The target was the putative catalytic core domain-containing protein of the NTP pyrophosphohydrolase MazG type, from Actinomycetes.

Target sequence: MTDQWQTLASLVDWLNRSNGTSDHETAIRVMKVGEEFGEAVAAYVGMTGQNPRKGITHSAEDVAGELVDVAVTALVALHSFTRDPRGTFEAKLARIADRVATAEKSP

Starting minibinder: NDRFKIDKKLESIEKIVELYRDLEDNDSEEAKILRKVLSALIKFLISMIKYLFKNSGKYSEEDIKRFEDFKKENGLE

Backbone model:
């Protein structure tokens, strides 16, 4: 079994072999996060029926899938900005968790 | 190839523009917020393509024309 960070690194390695690692390629990877977020918004609108022309066209599962696409795309892009993507992610997650714990203790 | 790459990015933006247009008929506060989010996203994606065109030798005059036509067709700048 390959862990998720090994899988992400393999995807990034494939992309690097296919497209290079230029500033242009880095910009495309960042841009793709925005594109996937657009799909997530579309799925959410479709699930809640907010598009008057189409009504309900998506499920909660569709929204979950699009959010995973956003997350994976962002983590792929992260590899262009740090030599330790896992460490960067884990350190940031710990800081967010600490901030939440602190807020829960405030009156 | 570069032409294939630009087409996929324009297709992505077009889907967002269509969603924006479809939400114009929904007067709820949530729909208004969603339209503002979509508008900011469209502007971001357009700006990134302009950046790519200015800072890369990878795009042809045909790619640039395709982009300019796309903006005109969708009322974007």
């Amino acid at each position: 079994m390959t862990d998720q960070w090994q899988t992400l690194a393999s995807l990034v390695d494939w992309l690097n072999r296919s497209n290079g690692t230029s500033d242009h390629e880095t910009a495309i990877r960042v841009m793709k996060v925005g594109e996937e977020f657009g799909e997530a918004v579309a799925a959410y609108v479709g699930m809640t029926g907010q598009n008057p022309r189409k009504g309900i066209t998506h499920s909660a599962e569709d929204v979950a899938g699009e959010l995973v696409d956003v997350a994976v795309t962002a983590l792929v892009a992260l590899h262009s900005f740090t030599r330790d993507p896992r460490g960067t992610f884990e350190a940031k997650l710990a800081r967010i968790a600490d901030r939440v714990a602190t807020a829960e203790k405030s009156p | 190839n570069d032409r294939f790459k630009i087409d996929k990015k324009l297709e992505s933006i077009e889907k967002i523009v269509e969603l924006y247009r479809d939400l114009e008929d929904n007067d709820s506060e949530e729909a208004k917020i969603l339209r503002k989010v979509l508008s900011a996203l469209i502007k971001f994606l357009i700006s990134m393509i302009k950046y790519l065109f200015k800072n890369s030798g990878k795009y042809s005059e045909e790619d640039i024309k395709r982009f300019e036509d796309f903006k005109k067709e969708n009322g974007l700048e």

All structures and binding effects described here were computed, not measured.

Following two changes to the binder, lysine 9 to leucine and aspartate 22 to glutamate, the target was predicted to be bound worse than by the starting design. Lys9 had formed a salt bridge with the target's Glu35, which leucine could not make, while Asp22 had engaged target loop residues Asn51, Arg53 and Lys54. The variant could not be placed reliably, and either change may have been responsible. The starting sequence remained the working design.

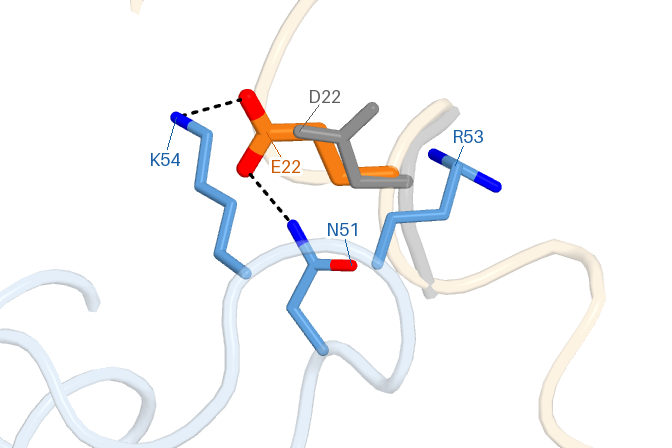
Aspartate 22 to glutamate beside target Asn51, Arg53 and Lys54, with the old side chain gray, the new one orange and target residues blue. In every panel, a dashed line is a polar contact in that particular model; the discussion ignores those that don't recur across predictions.

Changing lysine 9 to arginine and aspartate 25 to glutamate gave a stronger predicted binder. Arg9 kept the salt bridge to target Glu35 and the packing on Met31, and also lay against target Ile28 and Lys32. The binder's Glu25 preserved the pairing with target Arg53. Both changes added reach while keeping charge, which may have helped, and both entered the working design.

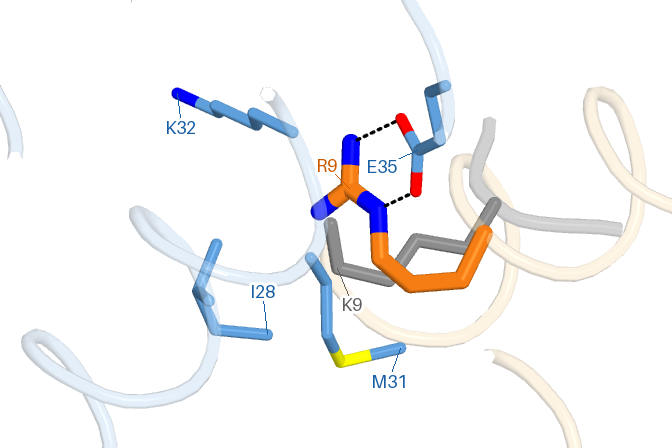
Lysine 9 to arginine among target Ile28, Met31, Lys32 and Glu35.

Against the working design, serine 12 to lysine with leucine 45 to glutamine was computed to be roughly equivalent. Lys12 traded serine's hydrogen bond to target Glu35 for a salt bridge to target Glu39, but the binder's Lys15 lost its own bridge to that residue, so gains and losses perhaps cancelled. Gln45 still touched target Met31. Neither change was kept.

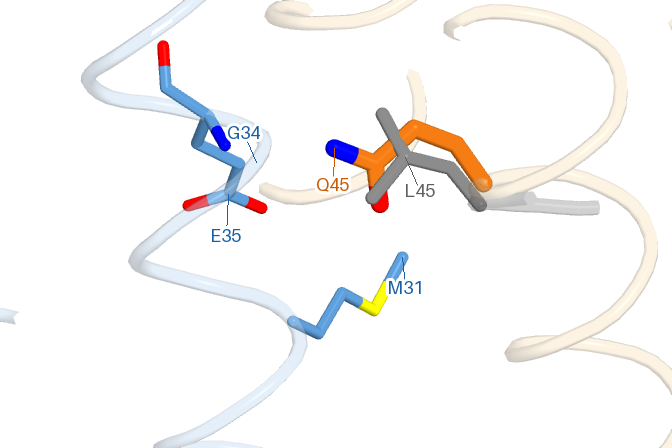
Leucine 45 to glutamine near target Met31, Gly34 and Glu35.

Applied to the working design, leucine 23 to phenylalanine and phenylalanine 44 to tyrosine disfavored predicted binding. Phe23 added contact with target Asn51, but the binder's Asn26 lost its hydrogen bond to the backbone of target Gln50. Tyr44 only grazed target Val30 and Met31, a nonpolar patch that may have had little to offer a hydroxyl. The pair was dropped.

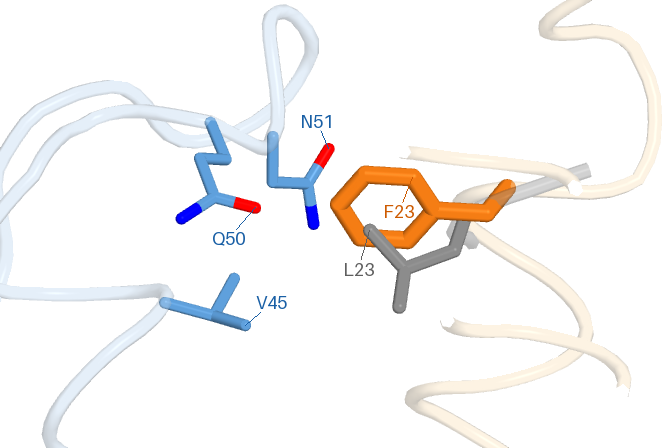
Leucine 23 to phenylalanine beside target Val45, Gln50 and Asn51.

After changing leucine 19 to isoleucine and glutamate 30 to leucine, the target was expected to be bound far worse, and the working design stood. No dependable complex emerged. Leu19 had covered target Val41, Ala42 and Val45, and Glu30 had hydrogen-bonded to target Tyr44 and Gln50. The reshaped side chain at 19, the missing polar group at 30, or both could have mattered.

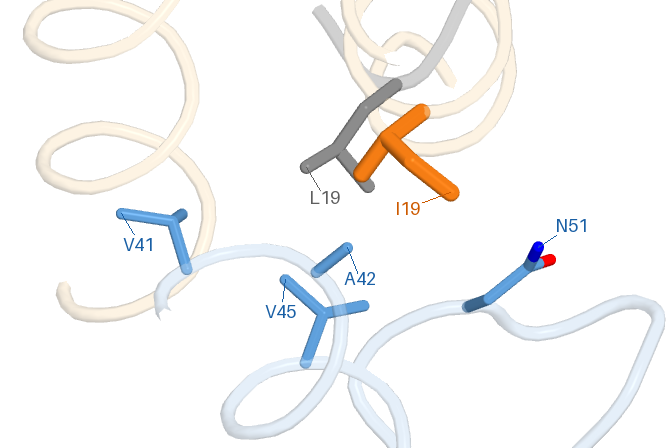
Leucine 19 to isoleucine with target Val41, Ala42, Val45 and Asn51.

Leucine 19 to valine with leucine 45 to isoleucine left the binder far weaker in prediction, without a trustworthy placement, and was discarded. Leu45 had rested on target Met31 and Glu35. Both replacements branch next to the backbone, which generally suits helices less well, and valine may also have been too short to span Leu19's hydrophobic patch.

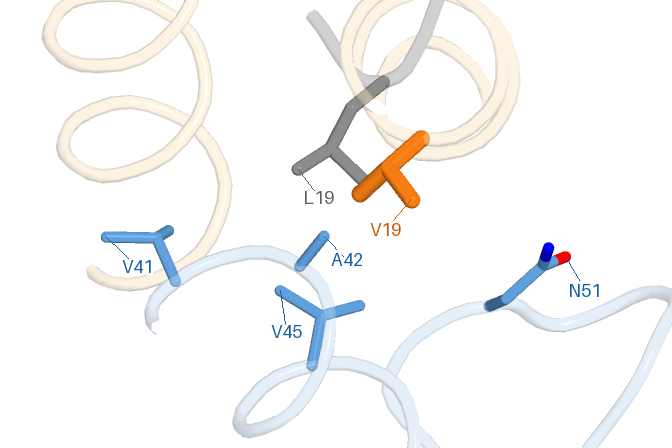
Leucine 19 to valine with target Val41, Ala42, Val45 and Asn51.

Compared with the working design, arginine 9 to leucine plus glutamate 30 to arginine was modelled as weaker and set aside. Leu9 retained only the contact with target Met31, giving up the Glu35 salt bridge. Arg30 lay against target Tyr44 and Gln50 without glutamate's hydrogen bonds. Losing polar interactions at both sites was a plausible cause.

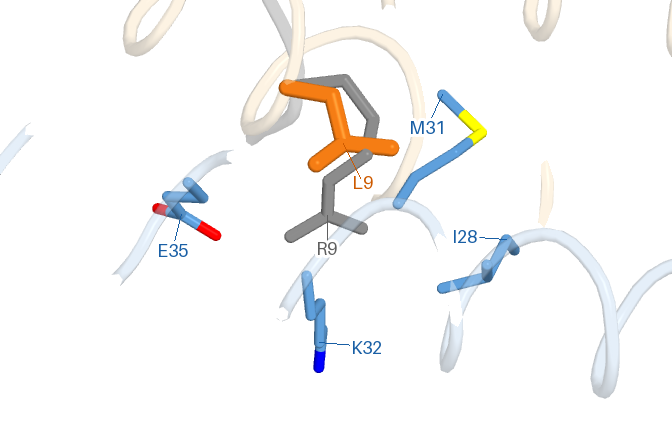
Arginine 9 to leucine among target Ile28, Met31, Lys32 and Glu35.

Together, lysine 15 to glutamate, leucine 23 to arginine and isoleucine 49 to asparagine worked against predicted binding. Glu15 put a negative charge beside target Glu39, formerly a salt-bridge partner. Arg23 made only slight contact with target Val45 and Gln50, and Asn49 let go of target Met31. The binder shifted, possibly through repulsion and lost hydrophobic packing combined, and none of the changes was kept.

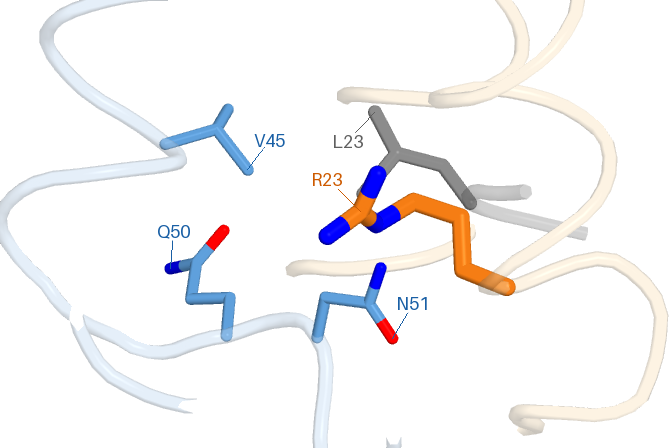
Leucine 23 to arginine beside target Val45, Gln50 and Asn51.

Following lysine 15 to aspartate and leucine 19 to tyrosine, the target was predicted to be bound far worse, so the working design stayed. With no reliable structure, the old contacts offered the only clues: aspartate would probably have faced the like charge of target Glu39, and tyrosine might have crowded target Val41, Ala42 and Val45.

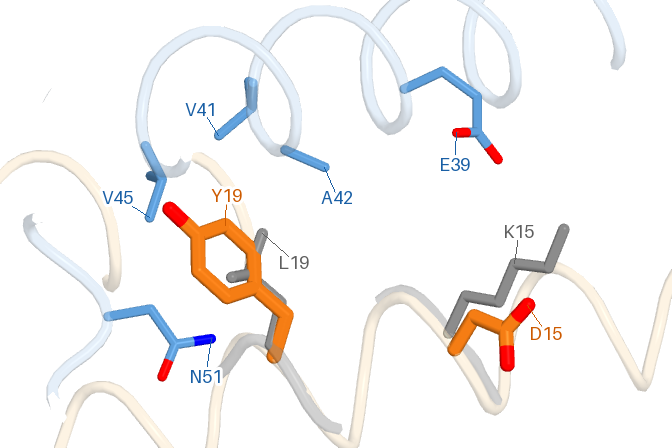
Leucine 19 to tyrosine and lysine 15 to aspartate, overlaid on the earlier design's pose, with target Glu39, Val41, Ala42 and Val45.

Leucine 19 to alanine and leucine 38 to phenylalanine made a far weaker computed binder, which was not pursued. Both leucines had touched target Val41, and the variant's position was uncertain. Alanine presumably removed packing that a larger ring on the binder's other helix could not replace.

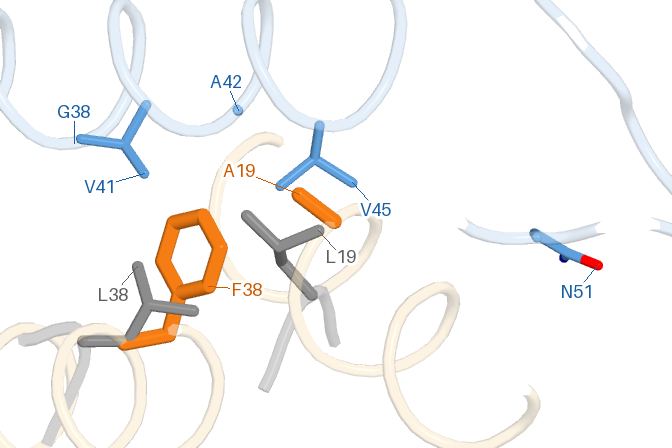
Leucine 19 to alanine and leucine 38 to phenylalanine around target Gly38, Val41, Ala42 and Val45.

Relative to the working design, leucine 41 to phenylalanine with methionine 48 to alanine was predicted to be far weaker and was dropped. No convincing binding mode appeared. Leu41 had sat over target Gly34, where a rigid ring may not have fitted, while alanine lacked the length with which Met48 had reached target Ala27 and Met31.

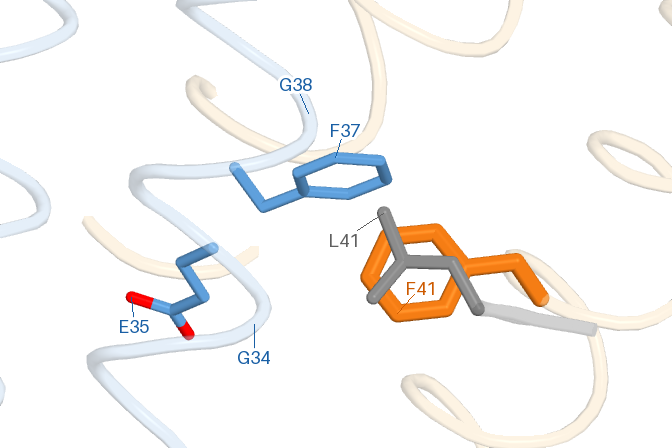
Leucine 41 to phenylalanine opposite target Gly34, Glu35, Phe37 and Gly38.

Applied to the working design, lysine 5 to phenylalanine and serine 12 to lysine favored modelled binding, and both were carried forward. Position 5 exchanged a salt bridge with the target's Glu25 for hydrophobic packing on its Ile28. Lys12 leaned on target Glu35 without serine's hydrogen bond. Its earlier appearance in a neutral variant hinted that Phe5 mattered more, but neither change was tested alone.

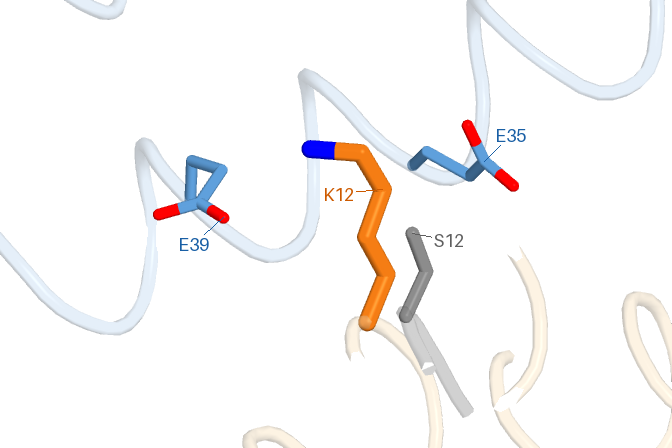
Serine 12 to lysine near target Glu35 and Glu39.

With isoleucine 16 changed to glutamine and leucine 52 to isoleucine, the target was expected to be bound better, and this became the working design. Gln16 kept the packing on target Gly38 and added a hydrogen bond to its backbone. Glycine leaves a helix backbone unusually accessible, which may have suited the amide. Ile52 held target His24 but lost Ile28, and the binder's Lys15 regained its bridge to target Glu39.

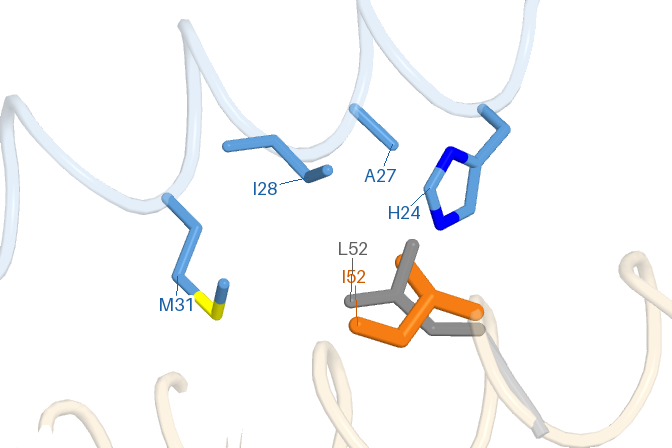
Leucine 52 to isoleucine among target His24, Ala27, Ile28 and Met31.

Lysine 12 to tyrosine and leucine 41 to methionine left a far weaker predicted binder, and neither was retained. Lys12 had lain against target Glu35, and Leu41 against target Gly34 and Phe37. Removing a positive charge near glutamate or lengthening the side chain over glycine could have hurt, but the complex was too uncertain to tell.

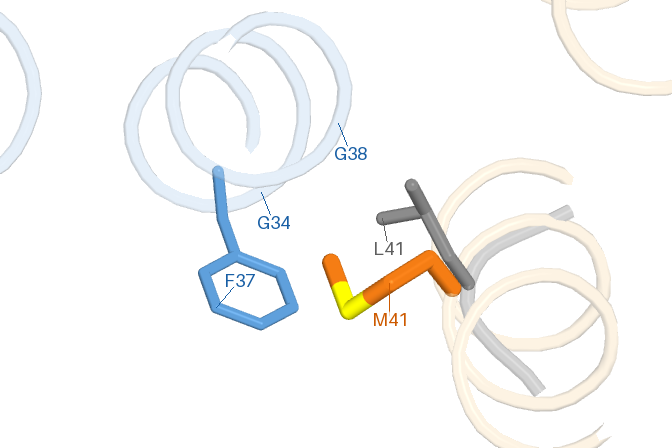
Leucine 41 to methionine opposite target Gly34, Phe37 and Gly38.

Against the working design, changing the binder's glutamate 25 to methionine and leucine 38 to tyrosine was computed to be far weaker. Met25 gave up the salt bridge to target Arg53. Tyr38 hydrogen-bonded to the target backbone at Gly38 and Ala42, but the binder's Gln16 lost its bond to Gly38, suggesting competition for the same space. The variant was rejected.

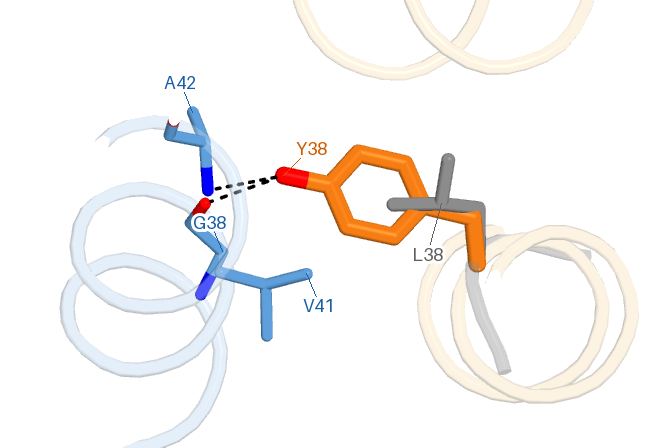
Leucine 38 to tyrosine beside target Gly38, Val41 and Ala42.

In combination, leucine 41 to glycine, isoleucine 49 to leucine and asparagine 55 to serine favored predicted binding, and all three joined the working design. Gly41 scarcely reached target Phe37, Leu49 restored packing on target Met31, and position 55 had no consistent contact before or after. The binder's Asn26 and Ser28 gained hydrogen bonds to target Gln50. Removing bulk opposite target Gly34 may have let the helices settle differently, though no single change could be credited.

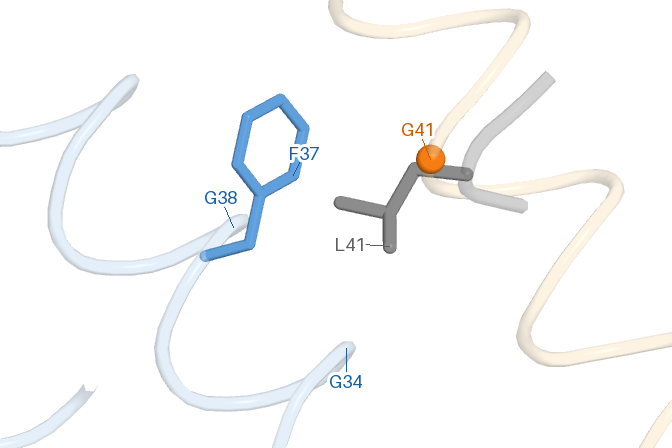
Leucine 41 to glycine opposite target Gly34, Phe37 and Gly38.

Following phenylalanine 5 to leucine and leucine 38 to tyrosine, the target was modelled as bound far worse, and both changes were discarded. Leu5 no longer held target Ile28. Tyr38 again bonded to the backbone of target Ala42, while the binder's Gln16 lost its backbone bond and Leu19 came off target Val45 and Asn51. As before, tyrosine seemed to gain a hydrogen bond at its neighbors' expense.

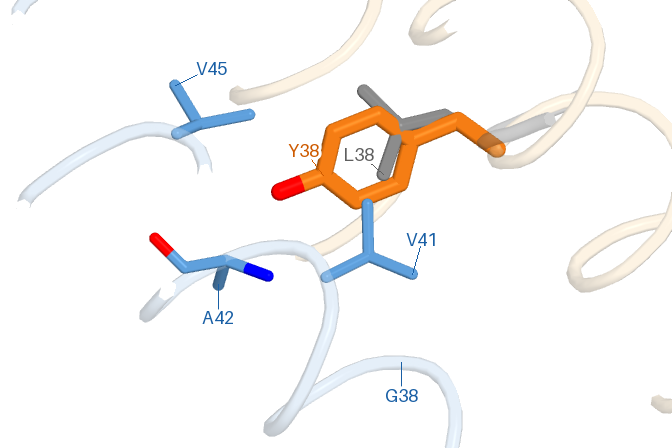
Leucine 38 to tyrosine with target Gly38, Val41, Ala42 and Val45.

Glutamine 16 to arginine and leucine 19 to arginine left the binder far weaker by prediction, so the working design stood. Arg16 looked well supplied, bonding to the target backbone at Glu35 and Gly38 and pairing with Glu39. Arg19, however, lost target Val45 and Asn51 and brought positive charge near target Lys54, which probably outweighed those gains.

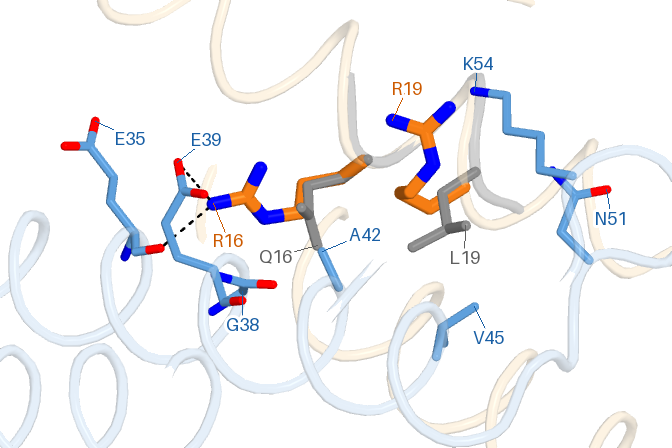
Glutamine 16 to arginine and leucine 19 to arginine along target Glu35, Gly38, Glu39, Ala42, Val45 and Lys54.

Compared with the working design, arginine 9 to lysine plus glutamate 30 to aspartate was predicted to be about equivalent and was not adopted. Lys9 reproduced arginine's packing on target Met31 and its salt bridge to Glu35, while either acid at position 30 merely brushed target Gln50.

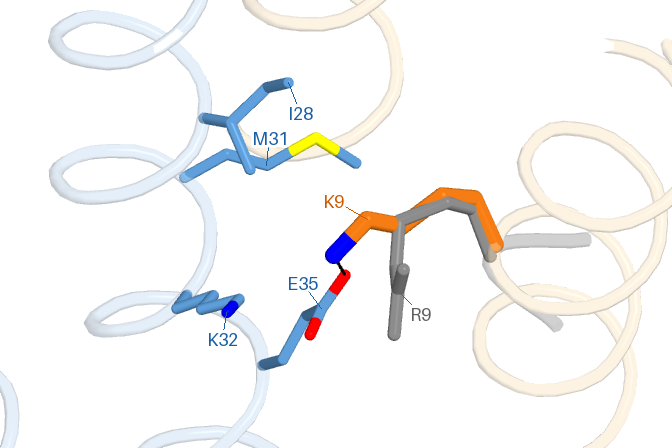
Arginine 9 to lysine among target Ile28, Met31, Lys32 and Glu35.

The best design overall therefore carried Phe5, Arg9, Lys12, Gln16, Glu25, Gly41, Leu49, Ile52 and Ser55. It was predicted to bind far better than the start, with a confidently modelled interface.

Final sequence: NDRFFIDKRLEKIEKQVELYRDLEENDSEEAKILRKVLSAGIKFLISMLKYIFKSSGKYSEEDIKRFEDFKKENGLE

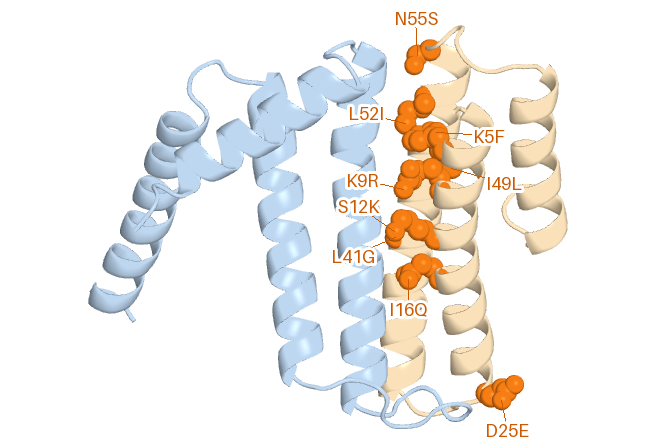
The whole final complex, with the target pale blue, the binder pale orange and side chains that differ from the start as orange spheres.

Since changes always came in groups, the preferences at single positions remained inferences. The predictions favored a hydrophobic center of binder leucines at 19, 23 and 38 over target Val41, Ala42 and Val45, and a second nonpolar cluster of binder Phe5, Phe44, Met48, Leu49 and Ile52 around target Ala27, Ile28 and Met31. Between these, the favored binder had glutamine at 16 to reach the backbone of target Gly38, and minimal bulk at 41. It also had positive side chains at 9 and 12 by target Glu35, acids at 22 and 25 for target Arg53, and hydrogen-bonding groups at 26 and 28 for target Gln50.

The predictions went most consistently against variants that replaced the binder's Leu19, even with isoleucine or valine. They also disfavored those with aromatic rings at 38, phenylalanine or methionine at 41, leucine at 9, or an acid at 15 facing target Glu39.